The most distinctive residue of this site is a leucine, exposed on a helix that otherwise presents mostly charged side chains. It belongs to a bacterial thioredoxin-dependent peroxiredoxin, one of a family of enzymes that break down peroxides, and the binder set against it was a nanobody. Structures and binding effects alike were computed, not measured, and any of them could be wrong.

Target sequence: MPATTLVDGEGKTIELREKIGRPLVVYFYPKDDTFGCTKEACTFRDHYEDFLGAGADVIGVSRDDAESHAKFKAQNRLPFMLLTDPGGKVANAWNVKGPLGLPGRVTFVFDKAGVLRHKFESAIRFGKHVEEALEMVKKLARG

Starting nanobody: DVQLQASGGGSVQAGGSLRLSCVASQNNVNFNFMGWYRQVPGSQRERVALIINGVILYAGSVEGRFTISRDNAKNSIYLQMNNLKPEDSAVYYCRAAARRDYWGQGTQVTVSS

A model of the two together, with the target as the first chain:
């Protein structure tokens, strides 16, 4: 897992490498409060307890600020963290490219040691991002 | 080892109410979520109500009629079920997770017309 500097809703710097010790699903999405990003977030929400039950966590990342994330979470009842990637620095370092300087839609799954085990990129297959990540997390829980 | 004890089921006429309880055997485990599921014989378990990180989620079929609540001090959850319908008849299971899933043994709810 590469070093990261992301920002939470309180303005606190979050380093994802400090979350090593359990499987982690990190998904990048272009922008809060758009149809596709809402569909993807709600699909992760609808399966979030299964990720937790398999010992994993889910984090969403976009360039939106803390106020936008808080509104997006409240409107859609999203129970997982949304982190800000200021200037797209983490997305660029992870080679997550999208149009107009926004991140692409990419889901990463890291194991409990921080090793990348799954990557899926699709602009439109919102459900597949969640389905494959959950499948990988369940596989990791078995061994 | 954590065990979940579900209780409060029973028989009631349609329109009635029941309150389910689920208590964890250990108060020192911090669960990521707790919630209720139900199952009719021959069907898959379905989500009824969950609390995850302070967010409450209901199945559409029970929203407005069922209320989930949590007592963090006791590591317990409750399900207040109002305006019960025959379609709500099922075995109700509680579920919690920390680093793994835990399921209760279930409690039967039977709603007669």
């Amino acid at each position: 897992m590469p070093a990261t500097t992301l920002v939470d809703g309180e303005g606190k710097t979050i380093e994802l490498r400090e979350k090593i010790g359990r499987p982690l699903v990190v998904y990048f999405y272009p922008k809060d409060d758009t149809f596709g990003c809402t569909k993807e977030a709600c699909t992760f929400r609808d399966h979030y307890e299964d990720f937790l039950g398999a010992g994993a966590d889910v984090i969403g990342v976009s360039r939106d600020d803390a106020e936008s994330h808080a509104k997006f979470k409240a409107q859609n009842r999203l129970p997982f963290m949304l982190l800000t990637d200021p200037g797209g620095k983490v997305a660029n370092a992870w080679n997550v490219k999208g149009p107009l300087g926004l991140p692409g839609r990419v889901t990463f799954v890291f194991d409990k040691a921080g090793v990348l085990r799954h990557k899926f990129e699709s602009a439109i297959r919102f459900g597949k991002h969640v389905e494959e990540a959950l499948e990988m997390v369940k596989k990791l829980a078995r061994g | 080892d954590v065990q979940l004890q579900a209780s409060g089921g029973g028989s009631v006429q349609a329109g009635g109410s029941l309150r389910l309880s689920c208590v964890a055997s250990q108060n020192n485990v911090n669960f990521n979520f707790m919630g209720w599921y139900r199952q009719v014989p021959g069907s898959q378990r379905e989500r009824v109500a969950l609390i995850i990180n302070g967010v409450i989620l209901y199945a559409g079929s029970v929203e407005g009629r069922f209320t989930i609540s949590r007592d963090n001090a006791k590591n317990s959850i409750y399900l207040q079920m109002n305006n019960l319908k025959p379609e709500d008849s099922a075995v109700y299971y509680c579920r919690a997770a920390a680093r793994r899933d835990y399921w209760g043994q279930g409690t039967q709810v039977t709603v007669s017309s």

The leucine is L52 of the target. Around it on the helices lie R45, D46, Y48, E49, D50 and G53, and loops bring R22, G55, A56, R77, L78 and P79 to the edges. In the starting model, N32 and F33 in the binder's CDR1 lay against L52. The framework residue R47 formed salt bridges with target D46 and E49, while Y37 hydrogen-bonded to E49. CDR2 covered Y48, R77 and P79, and in CDR3 the binder's R95 paired with target D50. This design was the first baseline; each variant was compared with the best design up to that point.

## Variant 1: I56→F

The single substitution I56→F in CDR2 was predicted to be tolerated, with affinity essentially unchanged, and the baseline stayed as it was. I56 sat at the rim of the interface, making only marginal contact with target R77, and F56 did no more. The larger aromatic ring probably made little difference because there was so little target surface within its reach.

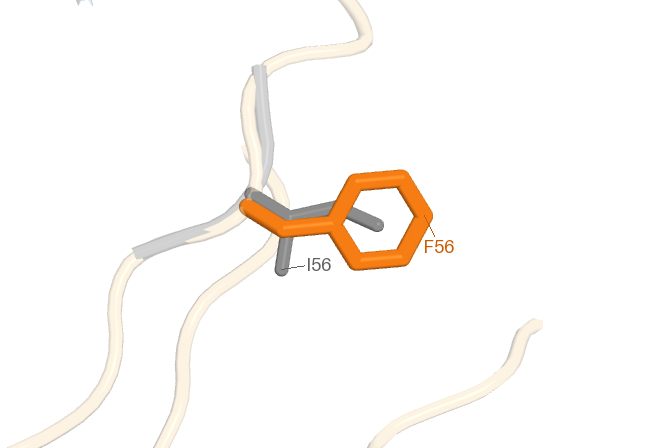
Close-up of I56→F, with the old side chain in gray and the new one in orange; target residues are colored blue in such views, but none lies close enough to be drawn here. Only one of the repeated predictions is pictured each time, with dashes for its possible hydrogen bonds; only those that persist from model to model count as bonds in the text.

## Variant 2: N32→Q

N32→Q, a substitution in CDR1, was predicted to bind better and became the new baseline. N32 had rested against target L52. Q32 kept that contact and added a hydrogen bond to target R22, while the binder's A97 in CDR3 also came into contact with L52. Glutamine carries the same amide group as asparagine on a longer chain, which may be what let it serve both the leucine and the neighboring arginine.

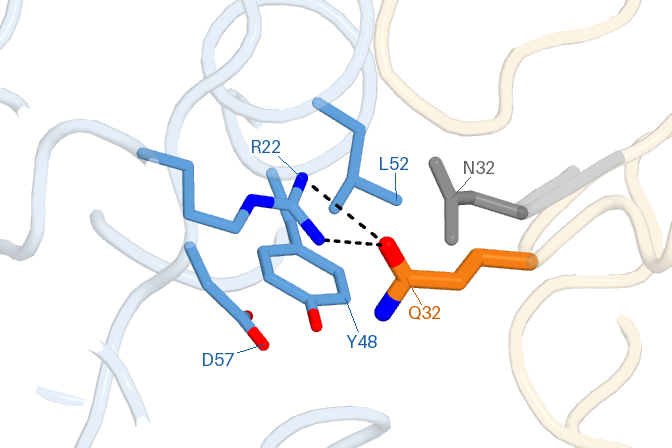
Close-up of N32→Q with target residues R22, Y48, L52 and D57.

## Variant 3: I56→F + R99→W

This variant joined I56→F in CDR2 to R99→W in CDR3. Predicted affinity rose, and both substitutions were carried forward. F56 still made only marginal contact with target R77. At position 99 the change was much larger: R99 had packed beside target R22, a residue of like charge, and had hydrogen-bonded to the backbone of G21. W99 gave up that bond but covered R22, L52, G55, A56 and D57.

A broad aromatic surface in place of a repelling charge is a plausible reason for the gain, although the pair was scored together. It came despite the loss of two hydrogen bonds, from Q32 to R22 and from N53 to Y48.

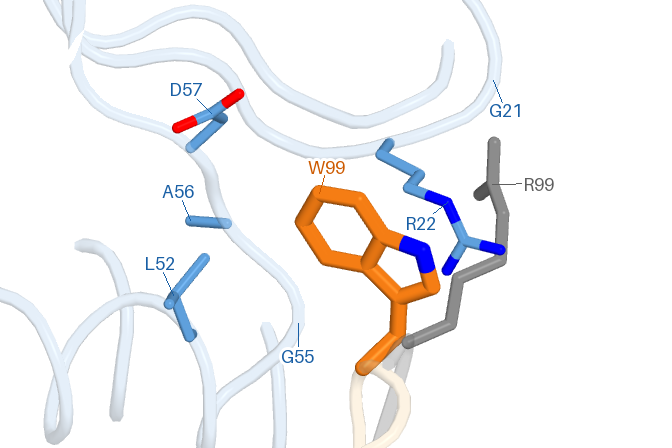
Close-up of R99→W with target residues G21, R22, L52, G55, A56 and D57.

## Variant 4: I52→V + A97→G + R100→S

Three substitutions were made together, I52→V in CDR2 and A97→G and R100→S in CDR3, and the variant came out far ahead in the prediction. All three entered the baseline. V52 kept its contacts with target Y48 and P79 but no longer touched L52. G97 had no steady contact with the target, and S100, like R100 before it, only grazed L52 and G53.

Elsewhere, the binder's F33 reached target G53 and R47 packed against E49, but R47 also came near the like-charged R45, and D101 lost a backbone hydrogen bond with G53. These mixed changes do not account for so large a gain, and nothing here shows which substitution was responsible.

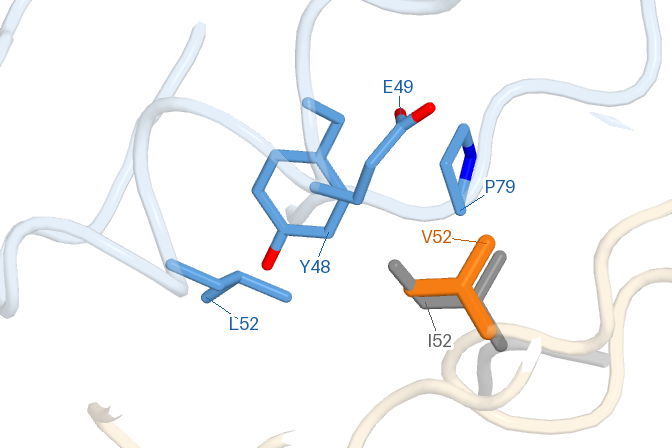
Close-up of I52→V with target residues Y48, E49, L52 and P79.

## Variant 5: V55→N + W99→R

V55→N in CDR2, combined with W99→R in CDR3, was predicted to be severely damaging, and the baseline was kept. V55 had packed against target R77 and P79; N55 held on to P79 alone. W99 had spanned five target residues, whereas R99 touched only R22 and G55 and again set like charges side by side. Lost nonpolar surface at both positions probably hurt, but the share of each cannot be separated.

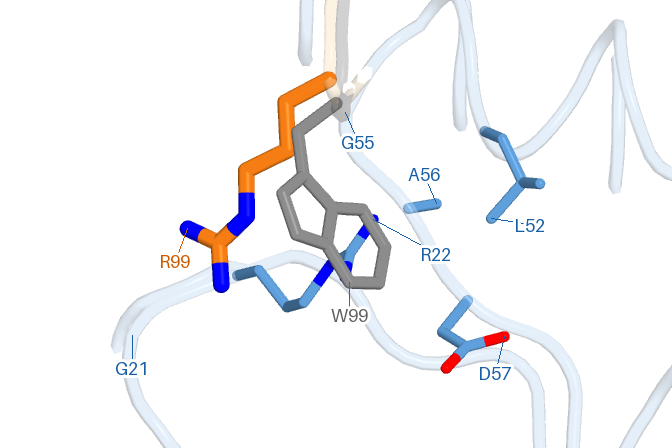
Close-up of W99→R with target residues G21, R22, L52, G55, A56 and D57.

## Variant 6: F33→L + N53→L + F56→D

With F33→L in CDR1 and N53→L and F56→D in CDR2, predicted affinity fell steeply, and none of the three was retained. In the baseline, F33 lay against target E49, L52 and G53, N53 hydrogen-bonded to Y48 and to the backbone of P79, and F56 was peripheral. The model did not place this variant reliably on the target, so its new contacts cannot be read. Leucine cannot replace the hydrogen bonds of N53, which is one likely cost among three untested separately here.

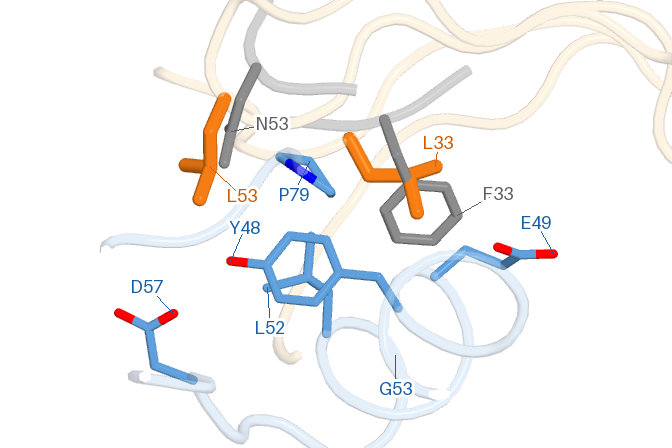
Close-up of F33→L and N53→L with target residues Y48, E49, L52, G53, D57 and P79.

## Variant 7: V55→N + W99→R + D101→E

V55→N in CDR2 and W99→R and D101→E in CDR3 made a variant predicted to bind far worse, so the baseline did not move. N55 again lost target R77 while keeping P79. R99 packed only on R22, its like-charged neighbor, although its backbone gained a hydrogen bond with the backbone of G55. E101 stayed against G53, as D101 had. The clearest losses were therefore at positions 55 and 99, where nonpolar side chains had given way to polar or charged ones; the effect of D101→E itself stayed hidden.

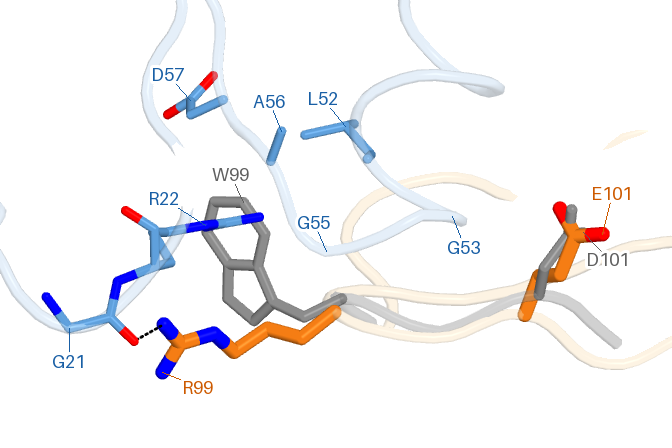
Close-up of W99→R and D101→E with target residues G21, R22, L52, G53, G55, A56 and D57.

## Variant 8: F33→L

Alone, F33→L in CDR1 was expected to hurt binding badly, and F33 remained in the baseline. L33 still packed on target E49 but no longer on L52 or G53. The framework suffered too: Y37 lost its hydrogen bond to E49, and R47 its salt bridge with D46. Leucine is nonpolar but smaller than phenylalanine and lacks its flat ring, so it probably filled this central spot less well.

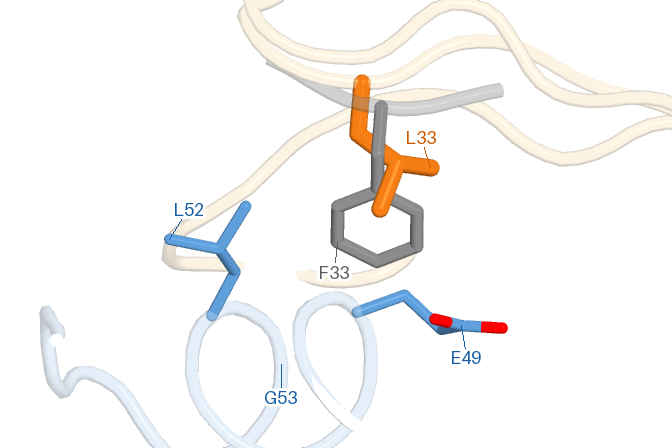
Close-up of F33→L with target residues E49, L52 and G53.

## Variant 9: D101→L

The CDR3 substitution D101→L fell far behind in the prediction and was dropped. It did gain a contact, since L101 packed on target L52 as well as on G53, where D101 had been. Yet F33 lost its contact with G53, and R47 no longer packed on D46. More nonpolar contact at position 101 evidently did not make up for the change in the model, perhaps because the bulkier leucine disturbed its neighbors.

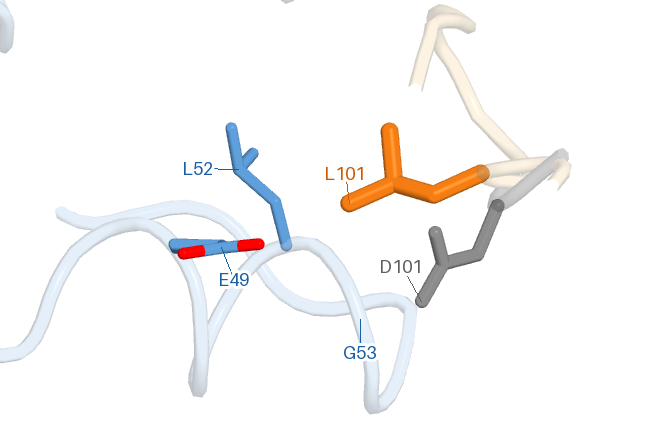
Close-up of D101→L, the old binder laid onto the new pose, with target residues E49, L52 and G53.

## Variant 10: V52→I + W99→R

V52→I in CDR2 together with W99→R in CDR3 was predicted to bind worse, and the baseline stood. I52 reached target E49 and L52 in addition to Y48 and P79. R99, by contrast, kept only R22 of the five residues W99 had covered, and it faced that arginine with the same charge. The extra contacts of isoleucine did not offset the combined change, which is consistent with a cost from losing the aromatic surface.

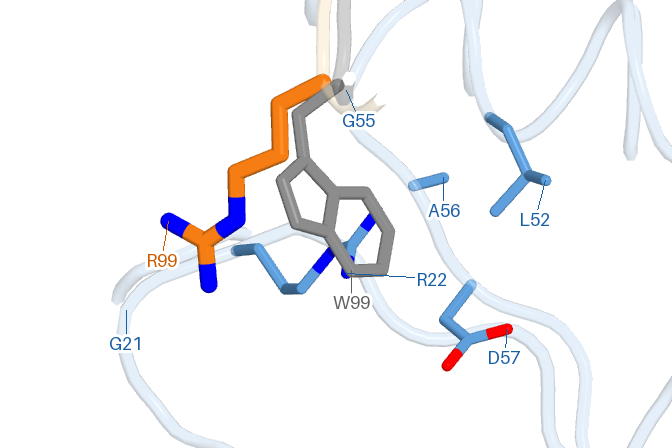
Close-up of W99→R with target residues G21, R22, L52, G55, A56 and D57.

## Variant 11: F56→D + L57→F + W99→E

This variant carried F56→D and L57→F in CDR2 and W99→E in CDR3; predicted affinity dropped sharply, and all three were set aside. Several contacts looked favorable. The backbone of D56 hydrogen-bonded to target R77, F57 added P79 to the R45 and R77 contacts of L57, and E99 formed a salt bridge with R22.

Against this, E99 lost L52, G55, A56 and D57, and R47 lost its salt bridge and packing with D46. Matching the charge of R22 apparently did not compensate for the rest, though three simultaneous substitutions leave the cause open.

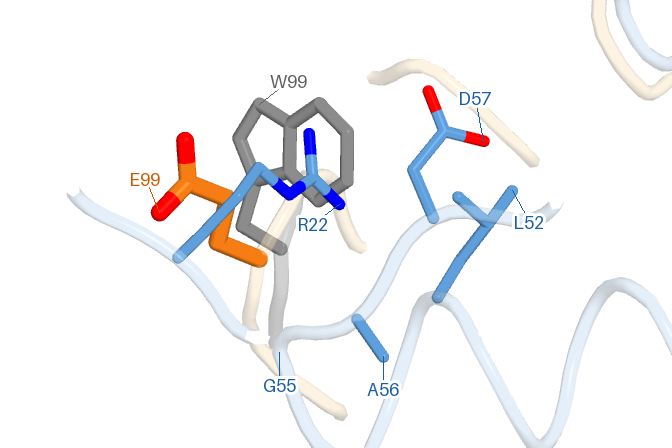
Close-up of W99→E with target residues R22, L52, G55, A56 and D57.

## Variant 12: W99→R + S100→R

Two neighboring CDR3 substitutions, W99→R and S100→R, came out behind in the prediction, leaving the baseline unchanged. R99 packed on target R22 alone, with a backbone hydrogen bond to G55, and lost the broader surface of W99. R100 grazed L52 and G53 just as S100 had. The visible loss was thus at position 99, but an extra positive charge at position 100 may also have mattered.

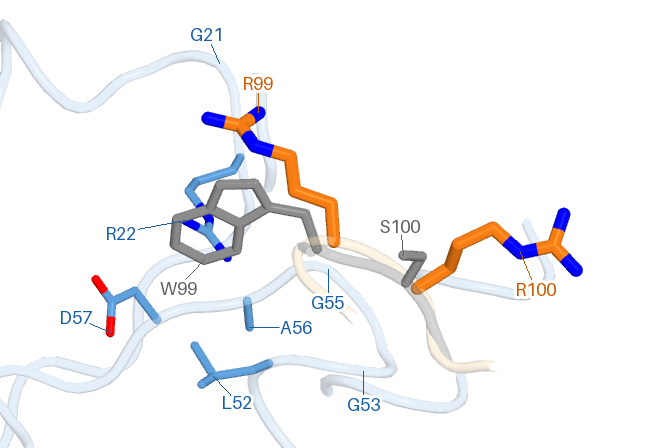
Close-up of W99→R and S100→R with target residues G21, R22, L52, G53, G55, A56 and D57.

## Variant 13: R95→Y

R95→Y in CDR3 was predicted to be highly damaging, and R95 was kept. In the baseline, this arginine formed a salt bridge with target D50. The variant had no dependable modelled placement, so what Y95 touched is unknown. Tyrosine is normally uncharged and could not have replaced the salt bridge, which probably explains at least part of the fall.

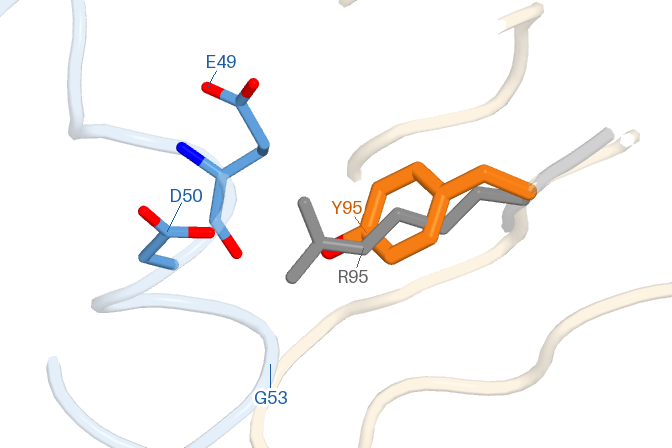
Close-up of R95→Y, the variant laid onto the earlier design's pose, with target residues E49, D50 and G53.

## Variant 14: V52→Y

The CDR2 substitution V52→Y was predicted to bind worse and was not adopted. Y52 gained contact with target L52 and hydrogen bonds to E49 and its backbone, while still touching Y48 and P79. In exchange, N53 lost its hydrogen bonds to Y48 and to the backbone of P79, and R47 no longer packed on E49. The much larger tyrosine may have crowded out contacts that the compact valine had allowed.

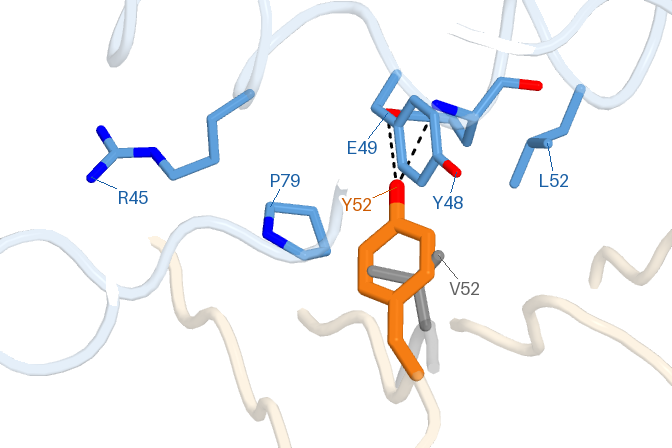
Close-up of V52→Y with target residues R45, Y48, E49, L52 and P79.

## Variant 15: R95→H

R95→H in CDR3 was expected to hurt binding severely, and the baseline was retained. H95 made no steady contact with the target, so the salt bridge to D50 was gone. A new backbone hydrogen bond between W99 and target G55 did not make up for it in the prediction. Histidine is shorter than arginine and mostly uncharged at neutral pH, making it a weak stand-in beside an aspartate.

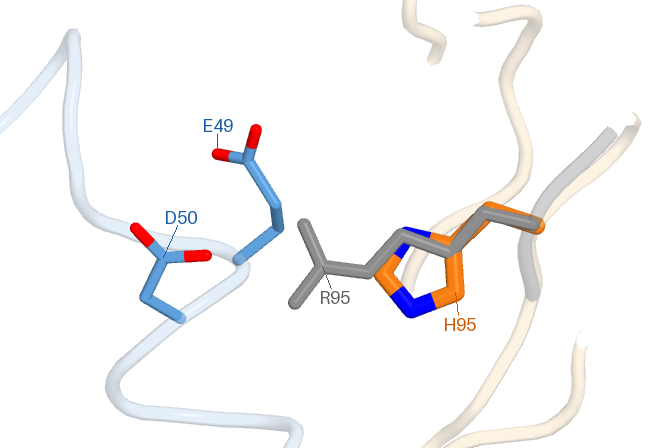
Close-up of R95→H with target residues E49 and D50.

## Final design

The best design overall was the fourth variant, which carried N32→Q, I52→V, I56→F, A97→G, R99→W and R100→S relative to the start. It was predicted to bind far better than the starting nanobody, with a confidently modelled interface.

Final nanobody: DVQLQASGGGSVQAGGSLRLSCVASQNNVNFQFMGWYRQVPGSQRERVALIVNGVFLYAGSVEGRFTISRDNAKNSIYLQMNNLKPEDSAVYYCRAGAWSDYWGQGTQVTVSS

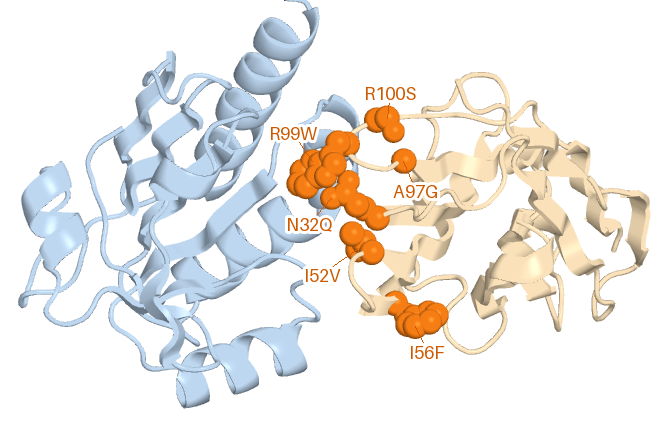
The whole final complex, with the target in pale blue, the binder in pale orange and the side chains that differ from the start as orange spheres.

## What this target wants from a binder

The predictions favored a nonpolar center framed by charge pairs. Around target L52 and G53, they favored an aromatic side chain at binder position 33, where leucine alone was far worse. At position 32, glutamine was preferred to asparagine, though its hydrogen bond to R22 did not persist.

Position 99 appeared to want a broad aromatic side chain over R22, L52, G55, A56 and D57. Every variant with arginine or glutamate there did worse, but always alongside other substitutions, so this lesson is strong only in its consistency.

Arginine at position 95, facing target D50, had the clearest support among the charged positions: tyrosine and histidine each failed badly alone. R47 made salt bridges with D46 and E49 in the final model but was never varied. Aspartate at position 101 was favored over leucine, even though leucine touched more of the target.

In CDR2, the predictions favored a compact valine over tyrosine at position 52; its advantage over isoleucine was never isolated. N53, with hydrogen bonds to Y48 and P79, and V55, packed on R77 and P79, looked worth keeping, though neither was tested alone. Position 56 mattered little when isoleucine became phenylalanine.

What the predictions advised against was putting positive charge beside R22, trading away the arginine opposite D50, or judging a substitution by added contacts alone.